# A nanobody against a Planctomycetota coiled-coil protein

The binder, a nanobody, covered a helical surface of a coiled coil domain-containing protein from Planctomycetota, where leucines lie beside a run of acidic and polar side chains. All structures and binding changes described here are computational predictions, not observations.

Target: MSTRKSELLAALIHDLKQERDELKLKVHLGKMELQQEWQALEDKLDTLNRRYDPLKDAVEETAEDVWDSLKLVGGEISEGFERIRKSL

Starting nanobody: EVQLVESGGGLVQPGGSLRLSCVGSGRGFNDYSLGWYRQAPGQEPEFLARILTTGSTSYADSVKGRFTISRDLAKSTVYLQMDYLKPEDTAVYYCNAFNRKLLEMAWGQGTQVTVSS

Predicted structure:
Amino acid sequence: MSTRKSELLAALIHDLKQERDELKLKVHLGKMELQQEWQALEDKLDTLNRRYDPLKDAVEETAEDVWDSLKLVGGEISEGFERIRKSL
Amino acid sequence: EVQLVESGGGLVQPGGSLRLSCVGSGRGFNDYSLGWYRQAPGQEPEFLARILTTGSTSYADSVKGRFTISRDLAKSTVYLQMDYLKPEDTAVYYCNAFNRKLLEMAWGQGTQVTVSS
């Protein structure tokens, strides 16, 4: 059985939220510039989660229409967390 | 892509312990976050625990303090140590692997855990 795109997005969002929680304390203790980048990444994750929420019960074709956009934003957040981690 | 096989399930008395293992085969196991889920008959699947590629762990409130996720990357294995088992823990337990860069996911076949007197 192939995995639904909505399930892949749910897994991506779950992993990003877990990494957000891990990094949040470390970033709190960092420099102002790091905290500003952090806030932008948190805002992107909130937006991704809000755009995903109506898709979790949607049919596969509906999820496909927005898949490329949500995947791109998820990738940007993931890369941002990598930059944050390297700057700590 | 990775393929996953669980083992270690069985029948155990309340208060007992079990250690589940999930072995991955294929390339790139170190690039997957790994998790454990369970599903009892007639219930929705339930998240239990997840370990990220960074080593960060997270647990569902229902199992915190009783279940421990760990991994041995050299053996391509993720474990779930389950202590103080209760009849409510009776379910099929599944391991899951997710590569968030490639957006690839794999599930194991499941292993039955039954907690009964």
């Amino acid at each position: 059985m192939s995995t639904r795109k909505s399930e892949l997005l749910a897994a991506l969002i779950h992993d990003l939220k877990q990494e957000r929680d891990e990094l949040k304390l470390k970033v709190h203790l960092g420099k102002m510039e790091l905290q500003q980048e952090w806030q932008a990444l948190e805002d992107k994750l909130d937006t991704l989660n809000r755009r995903y929420d109506p898709l979790k019960d949607a049919v596969e074709e509906t999820a496909e229409d927005v898949w490329d956009s949500l995947k791109l934003v998820g990738g940007e957040i993931s890369e941002g967390f990598e930059r944050i981690r390297k700057s700590l | 892509e990775v393929q996953l096989v669980e083992s270690g399930g069985g029948l155990v008395q309340p208060g007992g312990s079990l250690r589940l293992s999930c072995v991955g085969s294929g390339r790139g196991f170190n690039d997957y976050s790994l998790g454990w889920y369970r599903q009892a008959p007639g219930q929705e699947p339930e998240f239990l625990a997840r370990i990220l590629t960074t080593g960060s762990t997270s647990y569902a409130d229902s199992v915190k303090g009783r279940f421990t996720i760990s991994r041995d990357l050299a053996k391509s294995t993720v474990y779930l140590q389950m202590d103080y088992l209760k009849p409510e823990d009776t379910a099929v337990y599944y391991c899951n692997a997710f590569n968030r860069k490639l957006l690839e996911m794999a599930w194991g076949q499941g292993t039955q855990v039954t907690v009964s007197s």

Numbering is sequential along each chain, not by an antibody scheme. Each trial began from the best design so far, the parent. Swaps were always in the binder, and the residues they touched are the target's.

## Trial 1

Threonine 57 to serine and arginine 100 to glutamine were tried together. The CDR2 threonine grazed Gln18, while the CDR3 arginine lay against Leu12, hydrogen-bonded to Ser78 and formed a salt bridge with Glu19.

The variant ranked worse. Serine still grazed Gln18, and glutamine kept Leu12 and Ser78 but lost the salt bridge, suggesting that positive charge suited this acidic spot.

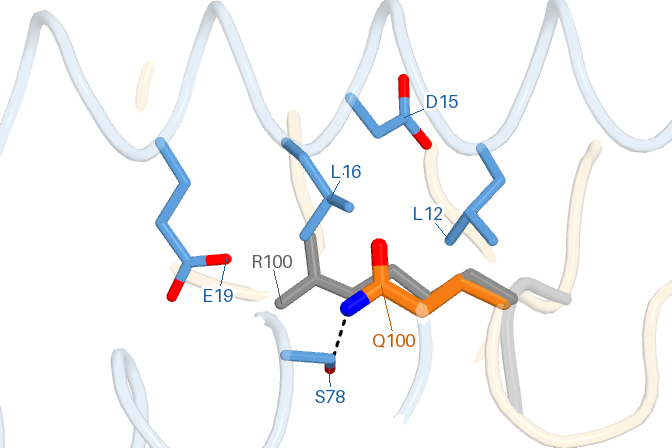
Arginine 100 to glutamine near Leu12, Glu19 and Ser78, with the old side chain gray, the new one orange and target residues blue. Dashes in these pictures mark polar contacts in a single prediction; the text goes by what most predictions agree on, which may be fewer bonds.

## Trial 2

The swaps were serine 56 to histidine and lysine 101 to arginine. The serine hydrogen-bonded to Gln18 and touched Glu22; the lysine paired with Glu82.

The prediction was about level, and the parent stayed. Histidine preserved serine's contacts, while arginine found no steady partner, so the Glu82 bridge may have been dispensable.

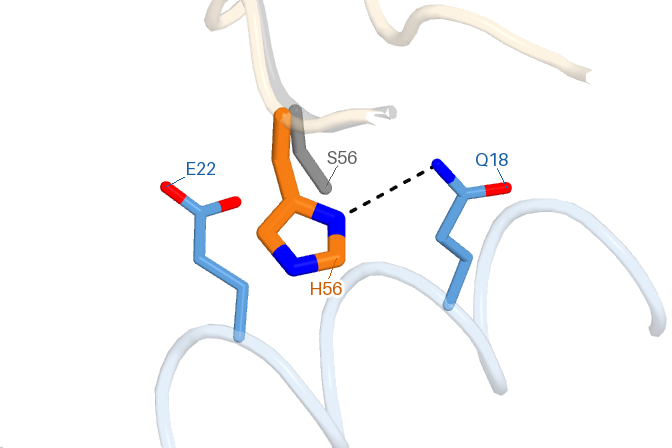
Serine 56 to histidine beside Gln18 and Glu22.

## Trial 3

Threonine 54 to alanine came with serine 58 to arginine. The threonine hydrogen-bonded to Glu22 and touched Arg85, and the serine rested on Gln18.

This design came out far behind in the prediction. Alanine lost the Glu22 bond, although binder Ser56 gained one, and arginine added a salt bridge to Asp21. Either the smaller residue at 54 or the bulkier one at 58 could have been responsible.

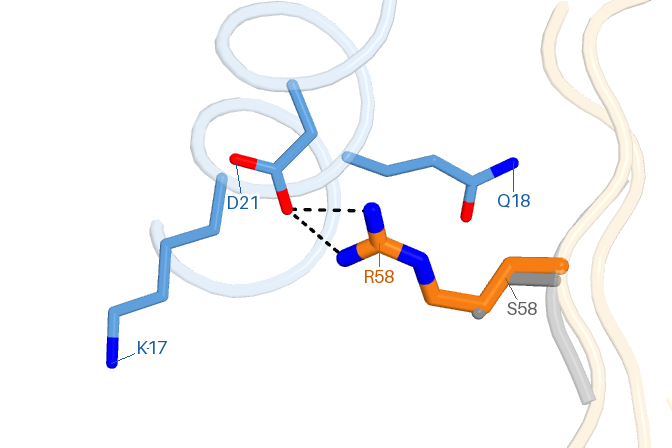
Serine 58 to arginine near Lys17, Gln18 and Asp21.

## Trial 4

Serine 56 to aspartate altered a partner of Gln18 and Glu22. Phenylalanine 98 to isoleucine replaced a CDR3 ring lying on Ala11 and Leu12.

The pair ranked far worse, with no reliable binding pose. Aspartate may have repelled Glu22, and branched isoleucine may have fitted poorly where a flat ring had been.

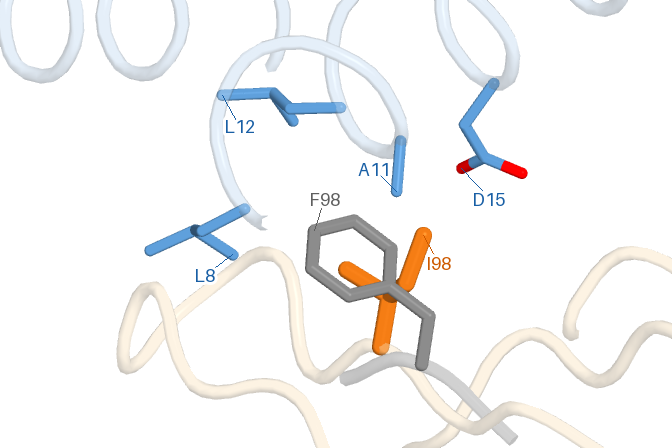
Phenylalanine 98 to isoleucine near Leu8, Ala11, Leu12 and Asp15.

## Trial 5

Leucine 52 to proline accompanied phenylalanine 98 to isoleucine. The leucine spanned Asp15, Gln18 and Glu19, and the ring covered Ala11 and Leu12.

The result fell far behind in the prediction, and the binder could not be placed confidently. Proline may have distorted CDR2, though the isoleucine shared with trial 4 was also suspect.

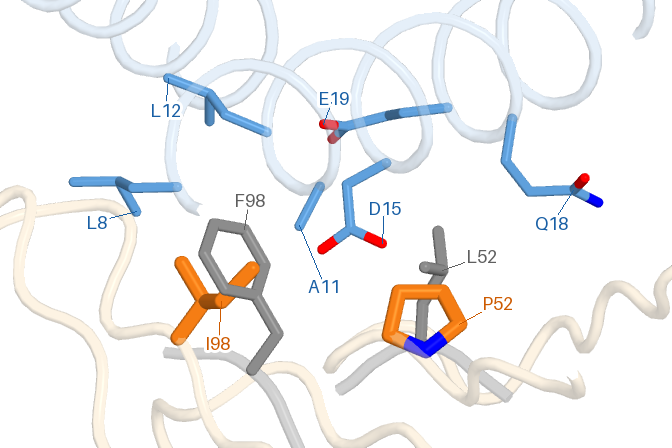
Leucine 52 to proline and phenylalanine 98 to isoleucine, along the target from Leu8 to Glu19.

## Trial 6

Threonine 54 to aspartate changed the residue facing Glu22 and Arg85, and phenylalanine 98 to methionine changed the one on Ala11 and Leu12.

Again the ranking was far worse and the pose uncertain. Negative charge beside Glu22 and loss of the rigid ring were both plausible causes.

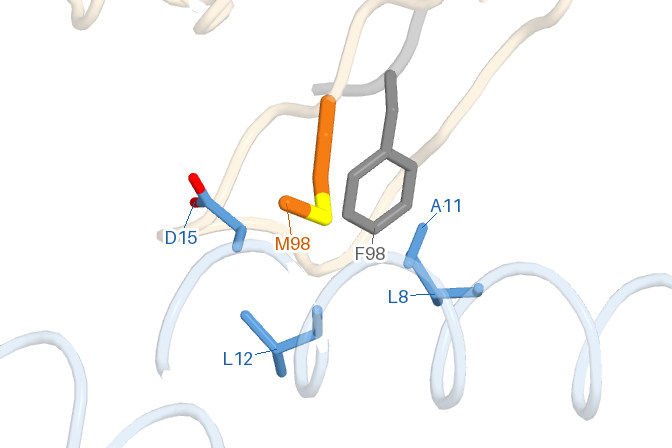
Phenylalanine 98 to methionine near Leu8, Ala11, Leu12 and Asp15.

## Trial 7

This trial combined leucine 52 to tyrosine, serine 56 to alanine and serine 58 to alanine. All three original residues met Gln18, with the leucine also reaching Asp15 and Glu19, and serine 56 reaching Glu22.

It came out behind in the prediction. Tyrosine missed Glu19, the alanines only brushed the target, and binder Arg50 lost His14, Asp15 and Gln18. The polar network around Gln18 appeared to have loosened.

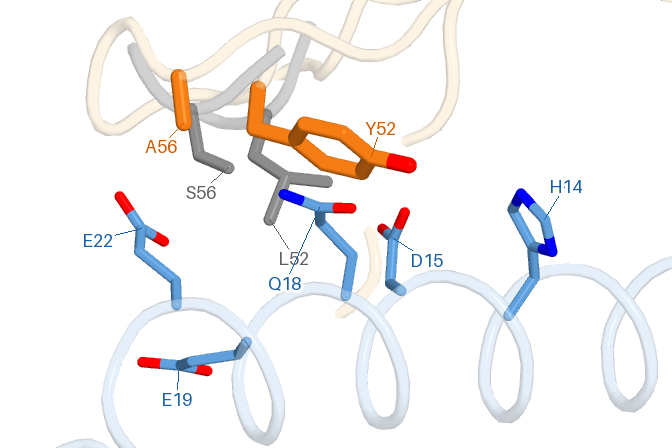
Leucine 52 to tyrosine and serine 56 to alanine near Asp15, Gln18, Glu19 and Glu22.

## Trial 8

Serine 56 to histidine, at the Gln18 and Glu22 contact, was paired with leucine 103 to methionine. That CDR3 leucine touched Trp67 and Lys71.

The design ranked better and became the parent. Histidine retained serine's contacts, while methionine added Leu8, Leu9 and Leu12, and binder Met105 picked up Thr3. The longer, flexible chain at 103 plausibly helped by reaching the leucines, though it was not tested alone.

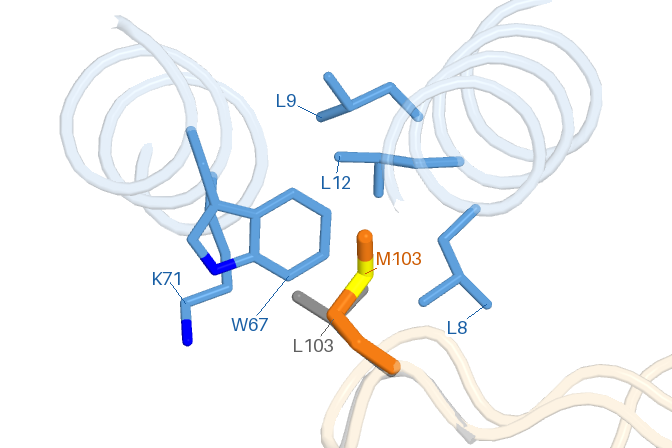
Leucine 103 to methionine among Leu8, Leu9, Leu12, Trp67 and Lys71.

## Trial 9

The swaps were asparagine 30 to serine, threonine 53 to glycine and threonine 54 to tryptophan. Only threonine 54 had steady partners, Glu22 and Arg85.

The combination came out ahead in the prediction and was carried forward. Tryptophan kept a hydrogen bond to Glu22 and lay across Glu19, Glu22 and Arg85, while binder Met103 lost Trp67. The broad ring probably covered those long side chains well, but the other swaps, still out of contact, may have helped shape the loops.

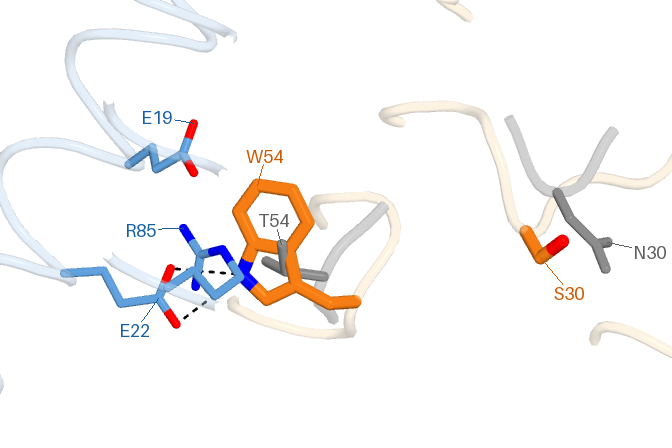
Threonine 54 to tryptophan and asparagine 30 to serine, with Glu19, Glu22 and Arg85.

## Trial 10

Tryptophan 54 to serine, histidine 56 to serine and methionine 103 to leucine were combined. The tryptophan covered Glu19, Glu22 and Arg85, the histidine met Gln18 and Glu22, and the methionine touched Leu8, Leu12 and Lys71.

A far worse ranking followed. Position 56 kept its contacts, but serine 54 held only the Glu22 hydrogen bond and leucine only Lys71. Lost packing was the likely cost.

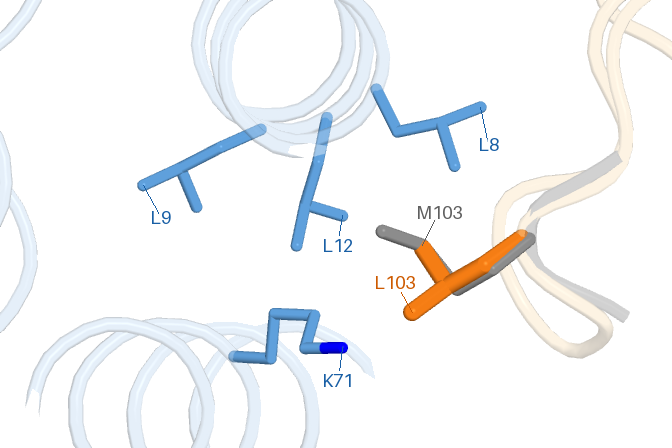
Methionine 103 to leucine near Leu8, Leu9, Leu12 and Lys71.

## Trial 11

Tryptophan 54 to threonine and histidine 56 to serine restored the starting residues facing Gln18, Glu19, Glu22 and Arg85.

The variant ranked worse than the parent. Serine matched histidine's contacts, whereas threonine kept the Glu22 bond and Arg85 but no longer packed against either glutamate. This again pointed to the value of the large ring.

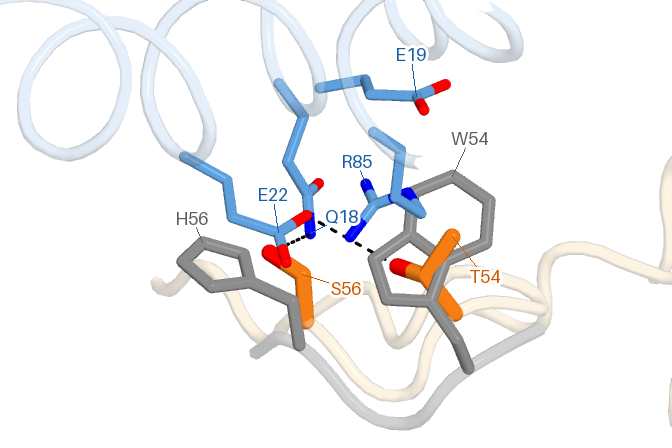
Tryptophan 54 to threonine and histidine 56 to serine near Gln18, Glu19, Glu22 and Arg85.

## Trial 12

Serine 58 to glutamine was tried with methionine 105 to isoleucine. The serine touched Gln18, and the CDR3 methionine lay on Glu7 and Leu8.

The prediction put this pair far behind. Both positions kept their partners and glutamine gained a hydrogen bond to His14, but binder Arg50 lost Gln18 and its salt bridge to Asp15. A longer residue at 58 may have crowded that arginine.

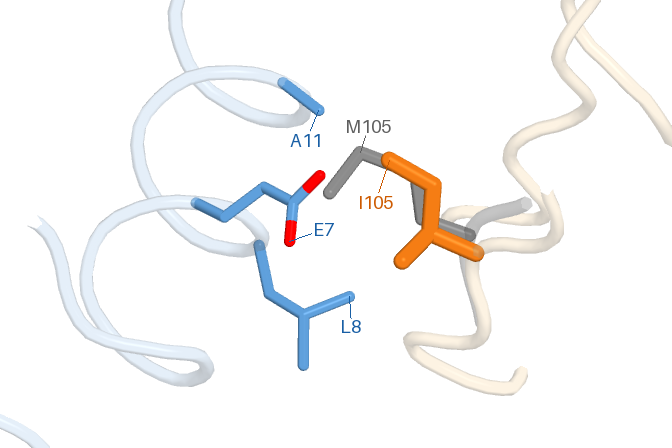
Methionine 105 to isoleucine near Glu7, Leu8 and Ala11.

## Trial 13

The swaps were serine 33 to asparagine, leucine 52 to asparagine and glutamate 104 to histidine. The CDR1 serine hydrogen-bonded to Asp15, the leucine lay on Gln18 and Glu19, and the glutamate skimmed Leu8.

The design ranked far worse. Positions 33 and 104 kept their contacts, but asparagine 52 only grazed the helix, and binder Trp54 and His56 lost their hydrogen bonds. Leucine's nonpolar bulk may have helped seat CDR2.

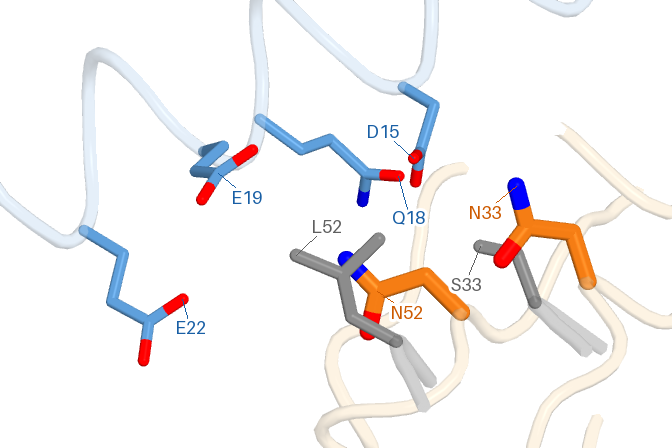
Leucine 52 to asparagine and serine 33 to asparagine near Asp15, Gln18, Glu19 and Glu22.

## Trial 14

Leucine 52 to threonine came with phenylalanine 98 to leucine. The original leucine met Gln18 and Glu19, and the ring met Ala11, Leu12 and Asp15.

Together they came out far behind in the prediction. Threonine made only glancing contact, leucine 98 traded Asp15 for Leu8, and binder Arg50 lost its Asp15 bridge. The smaller side chains probably filled the interface less well.

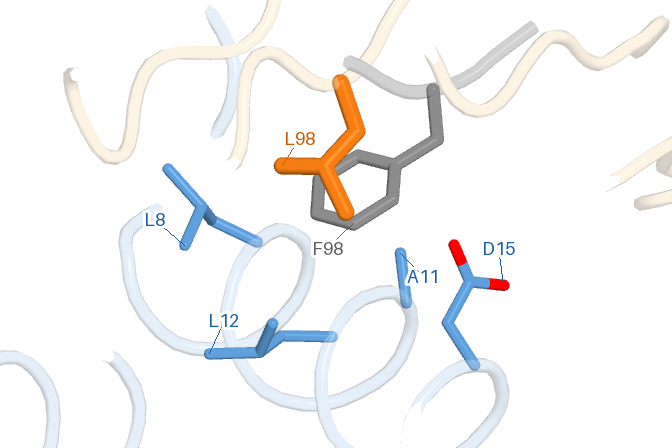
Phenylalanine 98 to leucine near Leu8, Ala11, Leu12 and Asp15.

## Trial 15

Glycine 28 to phenylalanine and phenylalanine 29 to serine changed CDR1 positions that had no steady contact with the target.

This variant ranked better and became the parent. Neither new residue engaged the target, and contacts elsewhere shifted only modestly, with binder Phe98 exchanging Asp15 for Leu8. The contacts did not explain the gain.

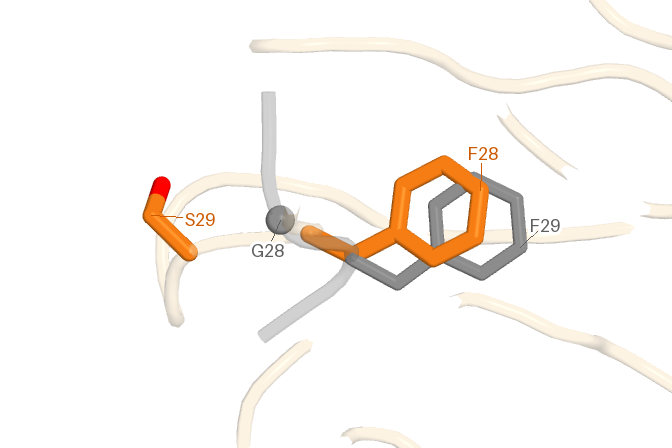
Glycine 28 to phenylalanine and phenylalanine 29 to serine, with no target residue close enough to draw.

## Trial 16

Tryptophan 54 to serine was paired with methionine 103 to leucine. The ring covered Glu19, Glu22 and Arg85, and the methionine reached Leu8, Leu12 and Lys71.

The outcome was a far worse ranking. Serine kept only the Glu22 bond, leucine lost Leu8, and binder Phe47 and Arg50 came off His14. As in trial 10, reduced packing was the likely reason, this time with histidine 56 still in place.

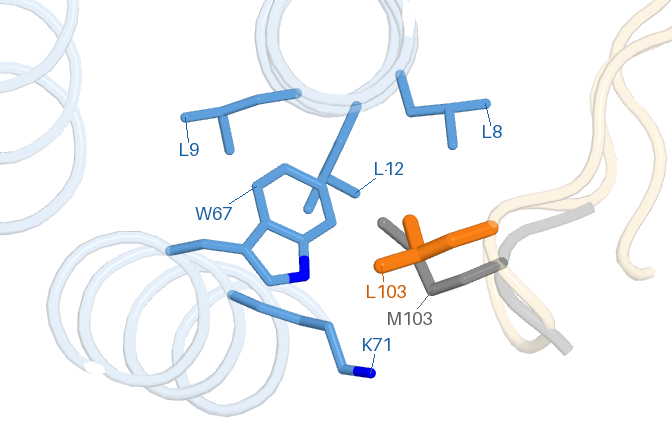
Methionine 103 to leucine near Leu8, Leu9, Leu12, Trp67 and Lys71.

## What the predictions favor on this target

The best design came from trial 15 and included the swaps from trials 8 and 9. It ranked far better than the start, with a confidently predicted interface.

Final nanobody: EVQLVESGGGLVQPGGSLRLSCVGSGRFSSDYSLGWYRQAPGQEPEFLARILGWGHTSYADSVKGRFTISRDLAKSTVYLQMDYLKPEDTAVYYCNAFNRKLMEMAWGQGTQVTVSS

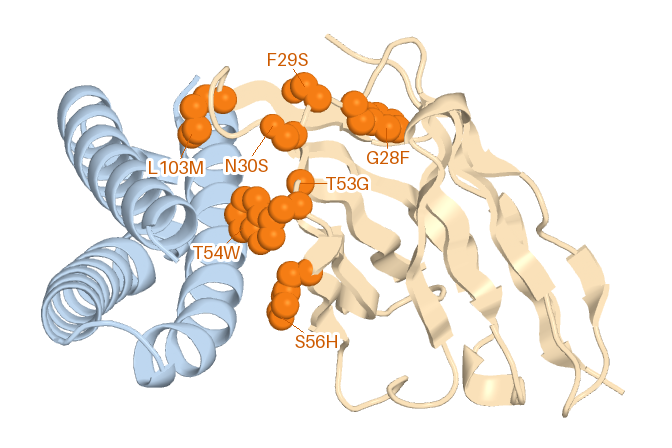
The final complex, with the target pale blue, the binder pale orange and side chains that differ from the start as orange spheres.

Because swaps were always made in groups, each preference below is an inference. Over the target's Leu8, Ala11 and Leu12, the predictions favored hydrophobic cover from CDR3: an aromatic ring at 98 and a long, flexible methionine at 103, with Met105 alongside.

Along the target's acidic stretch, they favored packing combined with polar bonds. Binder Leu52 lay across Asp15, Gln18 and Glu19, and Trp54 covered Glu19, Glu22 and Arg85. Position 56 hydrogen-bonded to Gln18 as either serine or histidine. Binder Arg50 and Arg100 supplied positive charge for Asp15 and Glu19, with Ser33 also bonding to Asp15.

The predictions argued against aspartate facing Glu22, small side chains at 54, long ones at 58, and the replacements tried for Leu52 and Phe98. A new salt bridge or hydrogen bond did not ensure a better ranking, especially when the established contacts around Asp15 and Gln18 were lost.